Student: The target is a bacterial four helix bundle protein: MGNYKKLDVYNLAHELTINIYKITRCFPDDEKFSLVSQLRRASLSIPTNIAEGSGQLSKVNYIRFLGIARGSSFEVEYLLKLSKDFGYLNEEYYKQLNQQNESILRMLNGLIKSLKG

The starting nanobody is: QVQLQESGGGLVQPGGSLRLSCAASGFTSNFYVMSWVRQAPGEGREWVSGIHSGNGYRDYADSVKGRFTIARDNVKNTLYLLMDSLKSDDTAVYYCAKKVFVFIDGNLEVKESWGQGTQVTVSS

A model of the two together, with the target as the first chain:
Amino acid sequence: MGNYKKLDVYNLAHELTINIYKITRCFPDDEKFSLVSQLRRASLSIPTNIAEGSGQLSKVNYIRFLGIARGSSFEVEYLLKLSKDFGYLNEEYYKQLNQQNESILRMLNGLIKSLKG
Amino acid sequence: QVQLQESGGGLVQPGGSLRLSCAASGFTSNFYVMSWVRQAPGEGREWVSGIHSGNGYRDYADSVKGRFTIARDNVKNTLYLLMDSLKSDDTAVYYCAKKVFVFIDGNLEVKESWGQGTQVTVSS
């Protein structure tokens, strides 16, 4: 626990959050308080819950916050797919963002496993 | 480097129509947004309309909805703004802008280019 800034999963989640904030600037204005808001919130939730979990006093609480981050990664997966299906993202950019998110999910699973064992 | 050149501005009476053109050249990308932005004398810039590279999704500011139409010609690489029912408060310099989104080592970068502007004056 402690130095979350050195975790690869935190840094990739931070990068994904920044990418999502940038790309959603080009989404239609009528999505500003709906899809854009939800996608930004879900992506932001990943690195913030990793950071909060690393500040917990027990491994059980750390794992609980990593579970919340993991849940937010699944939410991002769905919202990215919806964004592609609406045509707000083309296939190439959806694929790159989704691959970043899948890497985060794998790293979260690995970190949770390591803390349990 | 993206270069943008606007044309088609001029003087028109209220209720009239005008078509602006924006010829784009230089760097190409399959993911971009092109926009019209206007600036009236003594005021800040106001986004007017945008069109997205993918499905051609179009968006308009409330102040111009139903009066302005944005379109693009991908063969000529040209963006248009058809302005109908012009009002005196549409008087402004109209700029064409292009935002290109590029992944570089996992980071999404936004590169923005602006044209020189074309004057539209609506006066009786």
């Amino acid at each position: 626990m402690g130095n979350y800034k050195k975790l690869d999963v935190y840094n990739l989640a931070h990068e994904l959050t920044i990418n999502i904030y940038k790309i959603t600037r080009c989404f239609p204005d009528d999505e500003k308080f709906s899809l854009v808001s939800q996608l930004r919130r879900a992506s932001l939730s990943i690195p913030t819950n990793i950071a909060e979990g690393s500040g917990q006093l027990s491994k059980v609480n750390y794992i609980r916050f990593l579970g919340i981050a993991r849940g937010s990664s699944f939410e991002v997966e769905y919202l990215l797919k919806l964004s592609k299906d609406f045509g707000y993202l083309n296939e190439e950019y959806y694929k790159q963002l989704n691959q970043q998110n899948e890497s985060i999910l794998r790293m979260l699973n690995g970190l949770i496993k390591s803390l349990k064992g | 480097q993206v270069q943008l050149q606007e044309s088609g501005g001029g003087l028109v009476q209220p209720g009239g129509s005008l078509r602006l053109s924006c010829a784009a050249s230089g760097f190409t990308s399959n993911f971009y947004v092109m926009s019209w932005v206007r600036q009236a004398p003594g005021e800040g810039r106001e986004w007017v309309s945008g069109i997205h590279s993918g499905n051609g999704y179009r968006d308009y500011a409330d102040s111009v909805k139903g009066r302005f139409t944005i379109a693009r010609d991908n063969v000529k690489n040209t963006l248009y703004l058809l302005m109908d029912s012009l009002k005196s408060d549409d008087t402004a310099v109209y700029y064409c802008a292009k935002k290109v989104f590029v992944f570089i080592d996992g980071n999404l970068e936004v590169k923005e280019s602006w044209g020189q502007g074309t004057q539209v004056t609506v006066s009786s």

Tutor: All structures and binding outcomes here are computed predictions, not measurements.

Student: What does the binder change F103S do?

Tutor: The predicted effect is strongly negative. In the starting design, our baseline, F103 in CDR3 rests against the target's helical Y93, Q96 and L97. The mutant has no reliable binding pose, probably because small, polar serine cannot cover that surface.

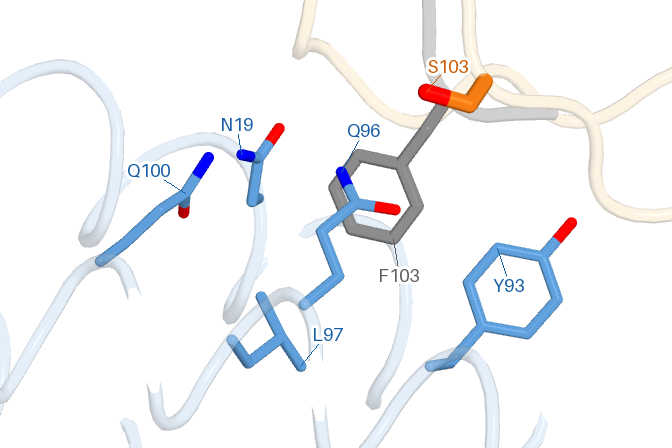
F103S beside target Y93, Q96 and L97, with the old side chain gray, the new one orange and target residues blue. In every panel, a dashed line is a polar contact in that particular model; the text goes by what most predictions agree on, which may be fewer bonds.

Student: What about F101I, also in CDR3?

Tutor: Its predicted effect is negative. Isoleucine keeps phenylalanine's contacts with target I23 and C26 and the backbone hydrogen bond to Y93. However, binder F31 and H52 lose their packing against C26, so the ring may help seat its neighbours.

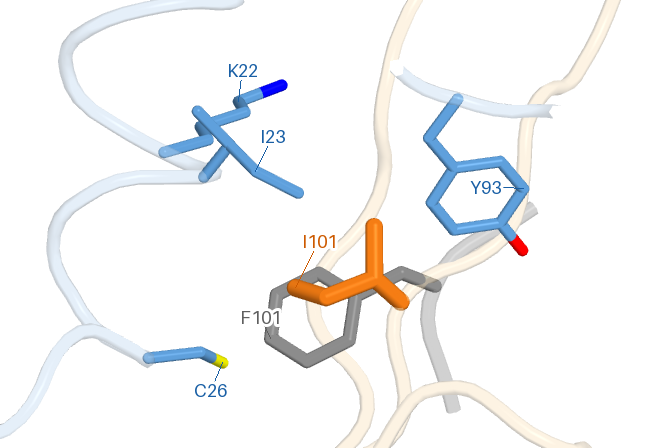
F101I with target I23, C26 and Y93.

Student: And F103M?

Tutor: Strongly negative, by prediction. No dependable pose remains to replace the contacts with target Y93, Q96 and L97. Methionine is nonpolar but flexible, so hydrophobicity alone seems insufficient.

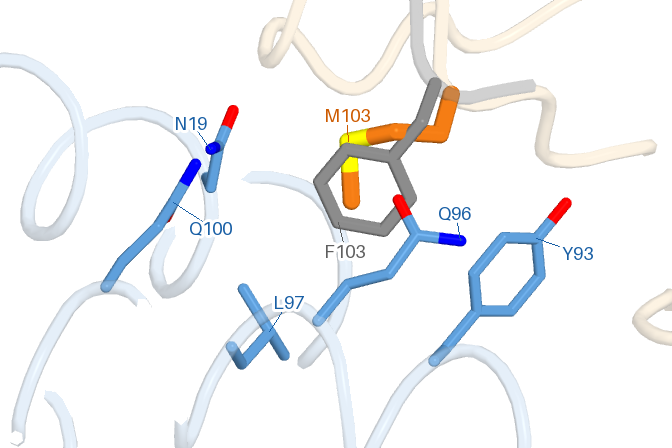
F103M near target Y93, Q96 and L97.

Student: How does L108W fare?

Tutor: It has a large negative predicted effect. L108, in CDR3, nestles among target N19, K22, I23 and Y93, with backbone hydrogen bonds to the first two. The mutant cannot be placed confidently, perhaps because tryptophan is too bulky to let that backbone approach.

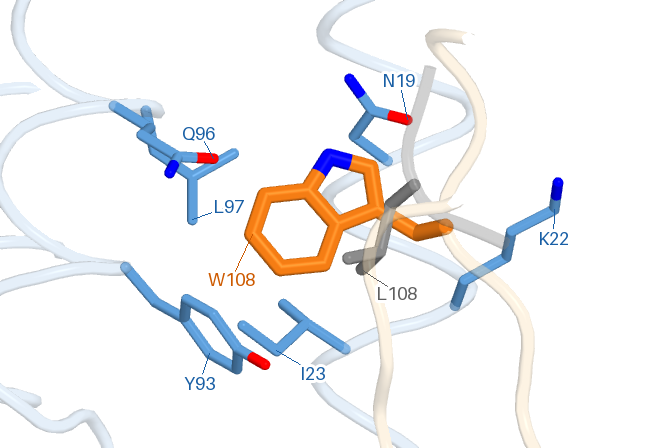
L108W among target N19, K22, I23 and Y93.

Student: What happens with F103T?

Tutor: The predicted effect is strongly negative, with no convincing pose. Threonine is branched, but probably too short and polar to replace a ring against target Y93 and L97.

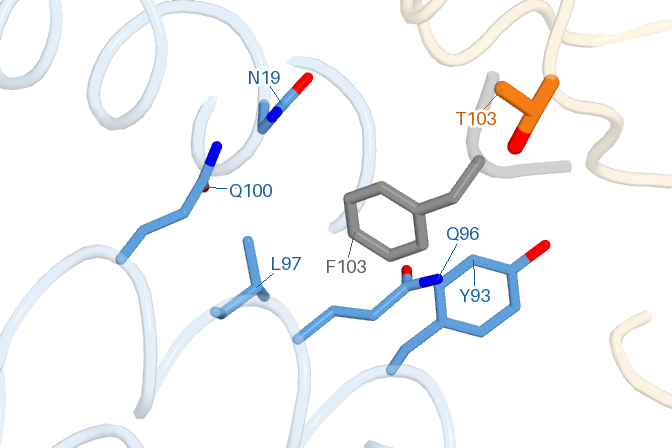
F103T facing target Y93, Q96 and L97.

Student: What about H52R+Y57R+L108I?

Tutor: The predicted effect is neutral, so the baseline stays. In CDR2, R52 gives up histidine's hydrogen bond to the target's C26 backbone but reaches P28 and Y88. Binder R57 keeps tyrosine's contact with P28, adding a salt bridge to target D30 and a hydrogen bond to Y88. I108 retains the backbone bonds but loses target Y93, while binder K99 approaches the similarly charged target R25. Gains and losses may cancel.

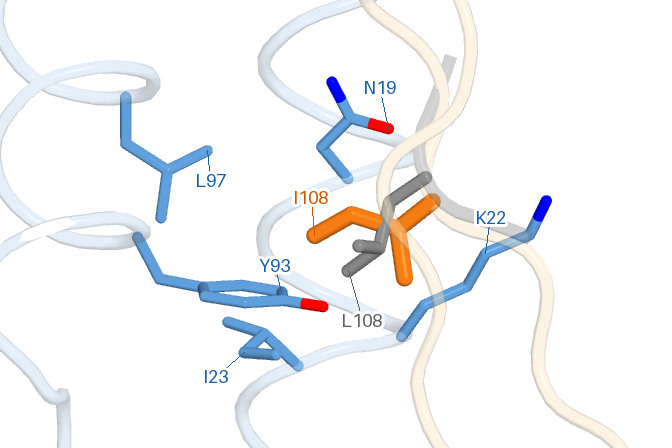
L108I with target N19, K22, I23 and Y93.

Student: And the mutant F103H?

Tutor: A large negative effect is predicted, and the pose becomes uncertain. Histidine is aromatic, but its smaller, more polar ring presumably suits target Y93 and L97 less than phenylalanine does.

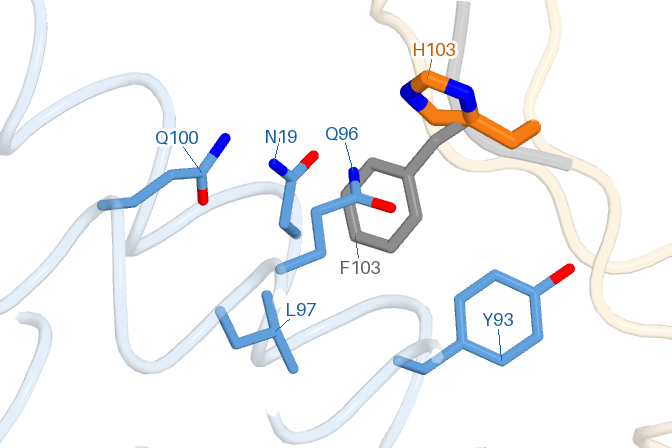
F103H beside target Y93, Q96 and L97.

Student: What does G54D+F103L+L108I do?

Tutor: The predicted effect is strongly positive, and this mutant becomes the baseline. In CDR2, where glycine had no lasting contact, D54 grazes target N90. L103 keeps target Y93 and Q96, trades L97 for E92 and adds a backbone hydrogen bond to Y93. I108 preserves leucine's contacts. Elsewhere, the binder's framework W47 meets target D29, and its F101 reaches target R25.

Position 103 evidently needs no ring in this setting, and leucine may supply enough nonpolar bulk with less flexibility than methionine. Because the changes arrive together, none can take the credit alone.

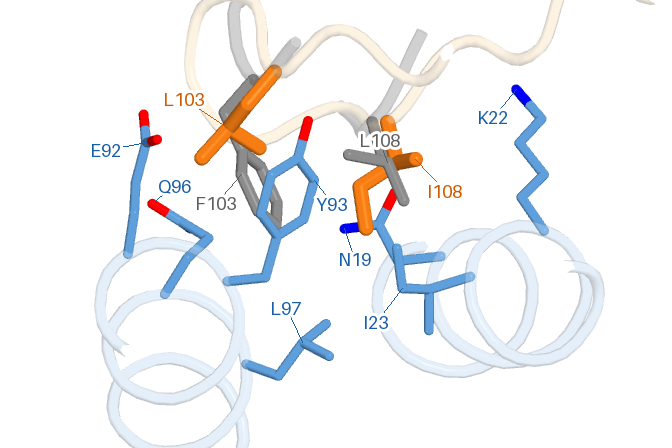
F103L and L108I with target N19, K22, I23, E92, Y93 and Q96.

Student: How does F101I fare on this baseline?

Tutor: Here the predicted effect is strongly negative. Isoleucine holds target I23, C26 and Y93 but loses R25, and binder F31 again leaves C26. The longer, flatter phenylalanine probably spans this helical surface better.

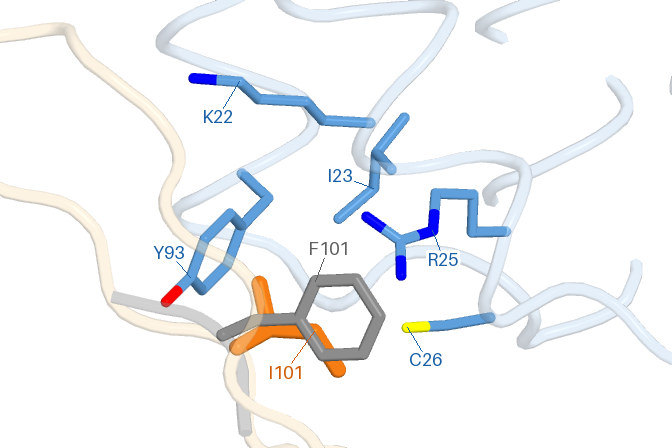
F101I against target I23, R25, C26 and Y93.

Student: And H52R by itself?

Tutor: Its predicted effect is positive, so it joins the baseline. Histidine hydrogen-bonds only to the backbone of target C26. Arginine bonds to the backbones of both C26 and Y88 and lies against Y88. Its length and multiple donors plausibly let it bridge helix and loop, outweighing some packing lost by binder F31 and F101.

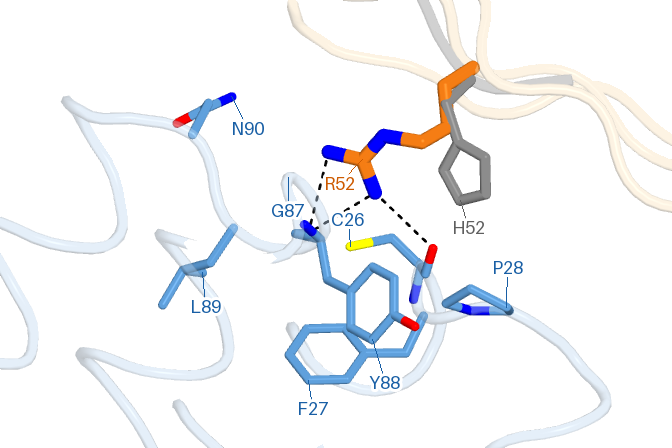
H52R with target C26, P28 and Y88.

Student: What about V102R?

Tutor: Essentially no effect is predicted, and valine stays. Either residue at this CDR3 position makes a backbone hydrogen bond to target Y93, which suggests the side chain matters little. Binder I108 loses its packing against target K22 without evident cost.

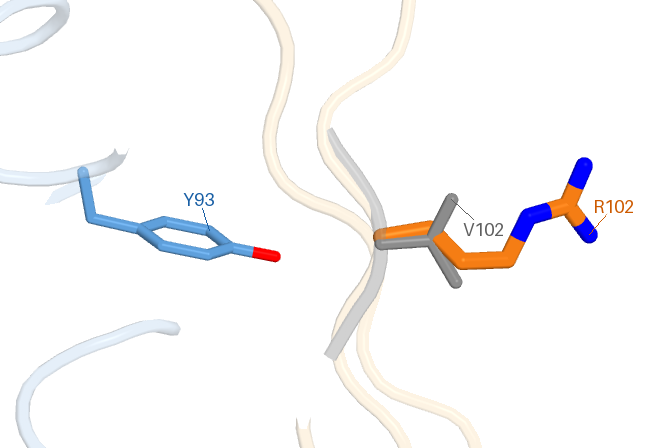
V102R beside target Y93.

Student: What happens with I108Q?

Tutor: The predicted effect is negative, and large. Isoleucine fits among target N19, K22, I23 and Y93, whereas the mutant finds no trustworthy pose. Burying a polar amide beside I23 is probably costly.

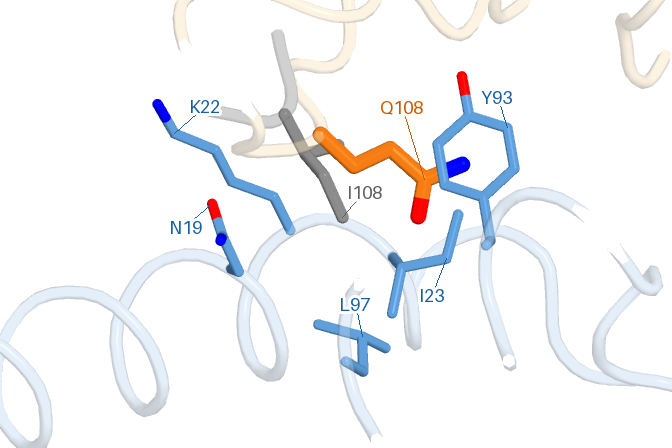
I108Q, laid onto the earlier design's pose, among target N19, K22, I23 and Y93.

Student: And D54Q?

Tutor: That change has a strongly negative predicted effect. Aspartate only brushes target N90, while glutamine lies along loop residues G87, L89 and N90, so more contact is not necessarily better. Binder K99 loses its hydrogen bond to the target's R25 backbone, but the contacts do not clearly explain so large a drop.

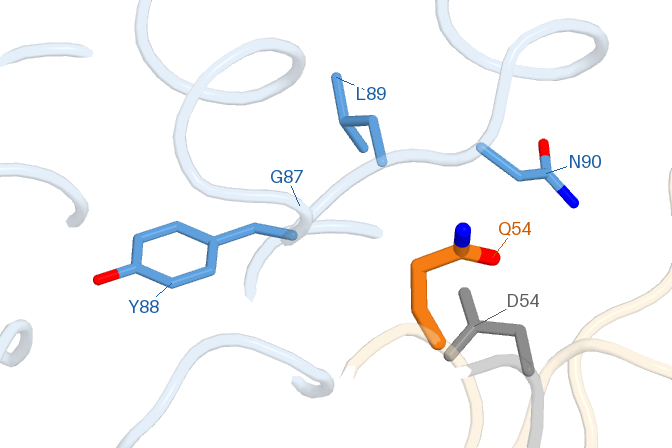
D54Q by target G87, L89 and N90.

Student: How about F31I, in CDR1?

Tutor: The prediction is strongly negative. Phenylalanine touches target C26, and isoleucine adds N90 and Y93. Yet the hydrogen bonds from binder K99 to target R25 and from binder V102 to target Y93 disappear. The branched side chain may shift how CDR3 sits.

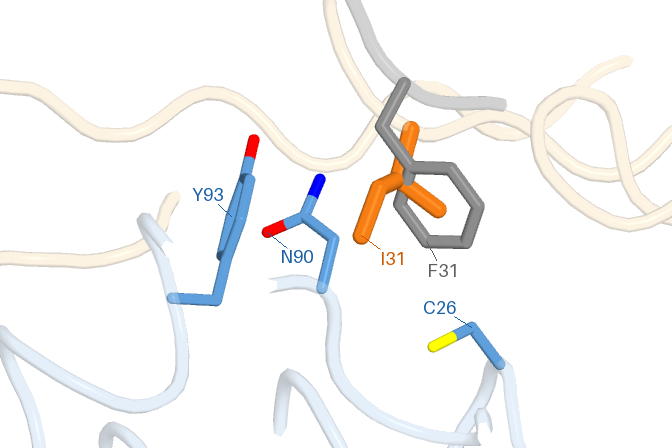
F31I with target C26, N90 and Y93.

Student: What does D59T+F101Y+E112Y do?

Tutor: Together they have a large negative predicted effect. In CDR2, T59 removes a like-charge approach to target D30 but makes no lasting contact. In CDR3, Y101 gains packing against target Y93 and loses R25, while Y112 forfeits glutamate's salt bridge to that same arginine. Binder V33, W47 and R52 also lose packing. Releasing R25 is a plausible cause, though no single change can be blamed.

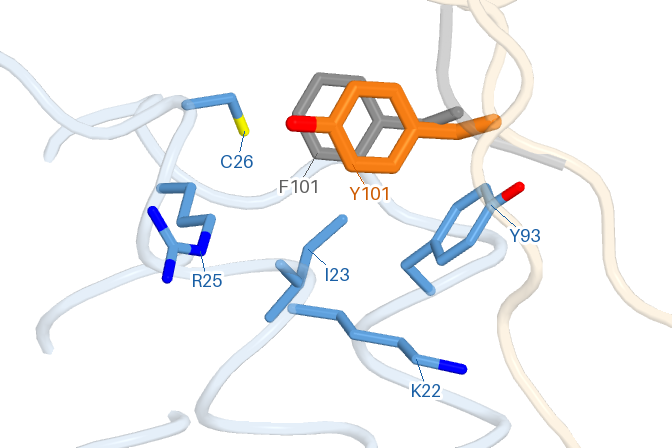
F101Y near target I23, R25, C26 and Y93.

Student: And Y57R alone?

Tutor: A positive effect is predicted, and the baseline takes it up. The side chain moves from target P28 to Y88, and binder D59 no longer sits close to target D30. Relief of that repulsion may help. The salt bridge to D30 seen in the earlier combined mutant does not appear here.

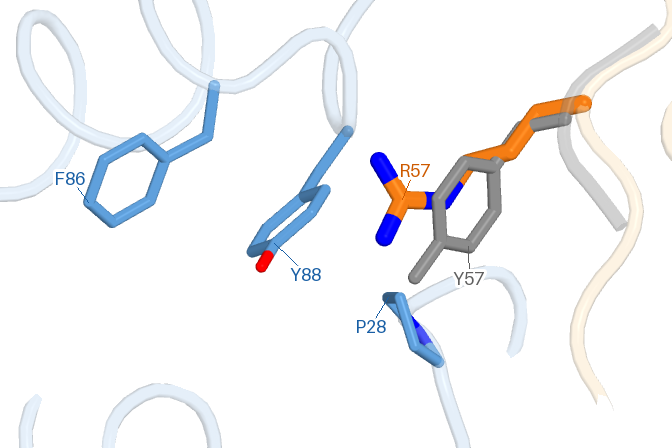
Y57R with target P28, F86 and Y88.

Student: What about I108H?

Tutor: Its predicted effect is strongly negative. Isoleucine sits against target N19, I23 and Y93, but histidine yields no credible pose. As with tryptophan and glutamine, the site appears to prefer a compact aliphatic side chain.

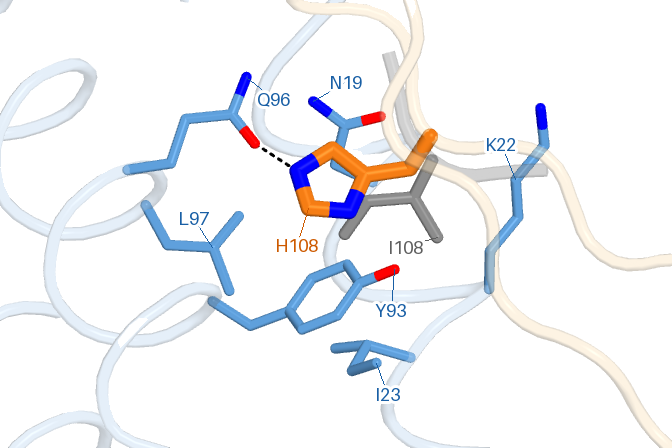
I108H among target N19, K22, I23 and Y93.

Student: Which design is best overall?

Tutor: The one carrying H52R+G54D+Y57R+F103L+L108I, predicted to be far better than the start, with a confidently modelled interface: QVQLQESGGGLVQPGGSLRLSCAASGFTSNFYVMSWVRQAPGEGREWVSGIRSDNGRRDYADSVKGRFTIARDNVKNTLYLLMDSLKSDDTAVYYCAKKVFVLIDGNIEVKESWGQGTQVTVSS

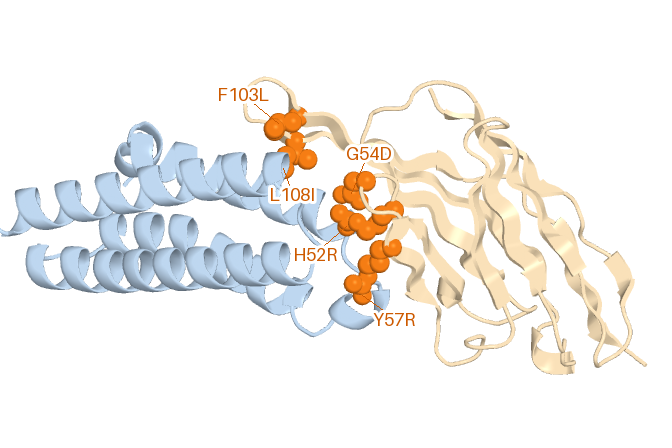
The final complex, with the target pale blue, the binder pale orange and side chains that differ from the start as orange spheres.

Student: So what does this target want from a binder?

Tutor: The predictions favor closely fitting nonpolar side chains over target I23, C26 and Y93: phenylalanine at binder 31 and 101, leucine at 103 as in the best design, and isoleucine or leucine at 108. Backbone hydrogen bonds from CDR3 to target N19, K22, Y93 and Q100 accompany that packing, while binder 102 tolerates arginine.

Around this core, they favor arginines at binder 52 and 57 against target Y88, aspartate at 54, which ends up hydrogen-bonded to target N90, and retaining the salt bridges from binder E109 and E112 to target K22 and R25.

They disfavor small, polar or flexible replacements at 103, bulky or polar ones at 108, isoleucine at 31 or 101, and glutamine at 54. Extra contacts at one position are no reason to keep a change that loosens the interface elsewhere.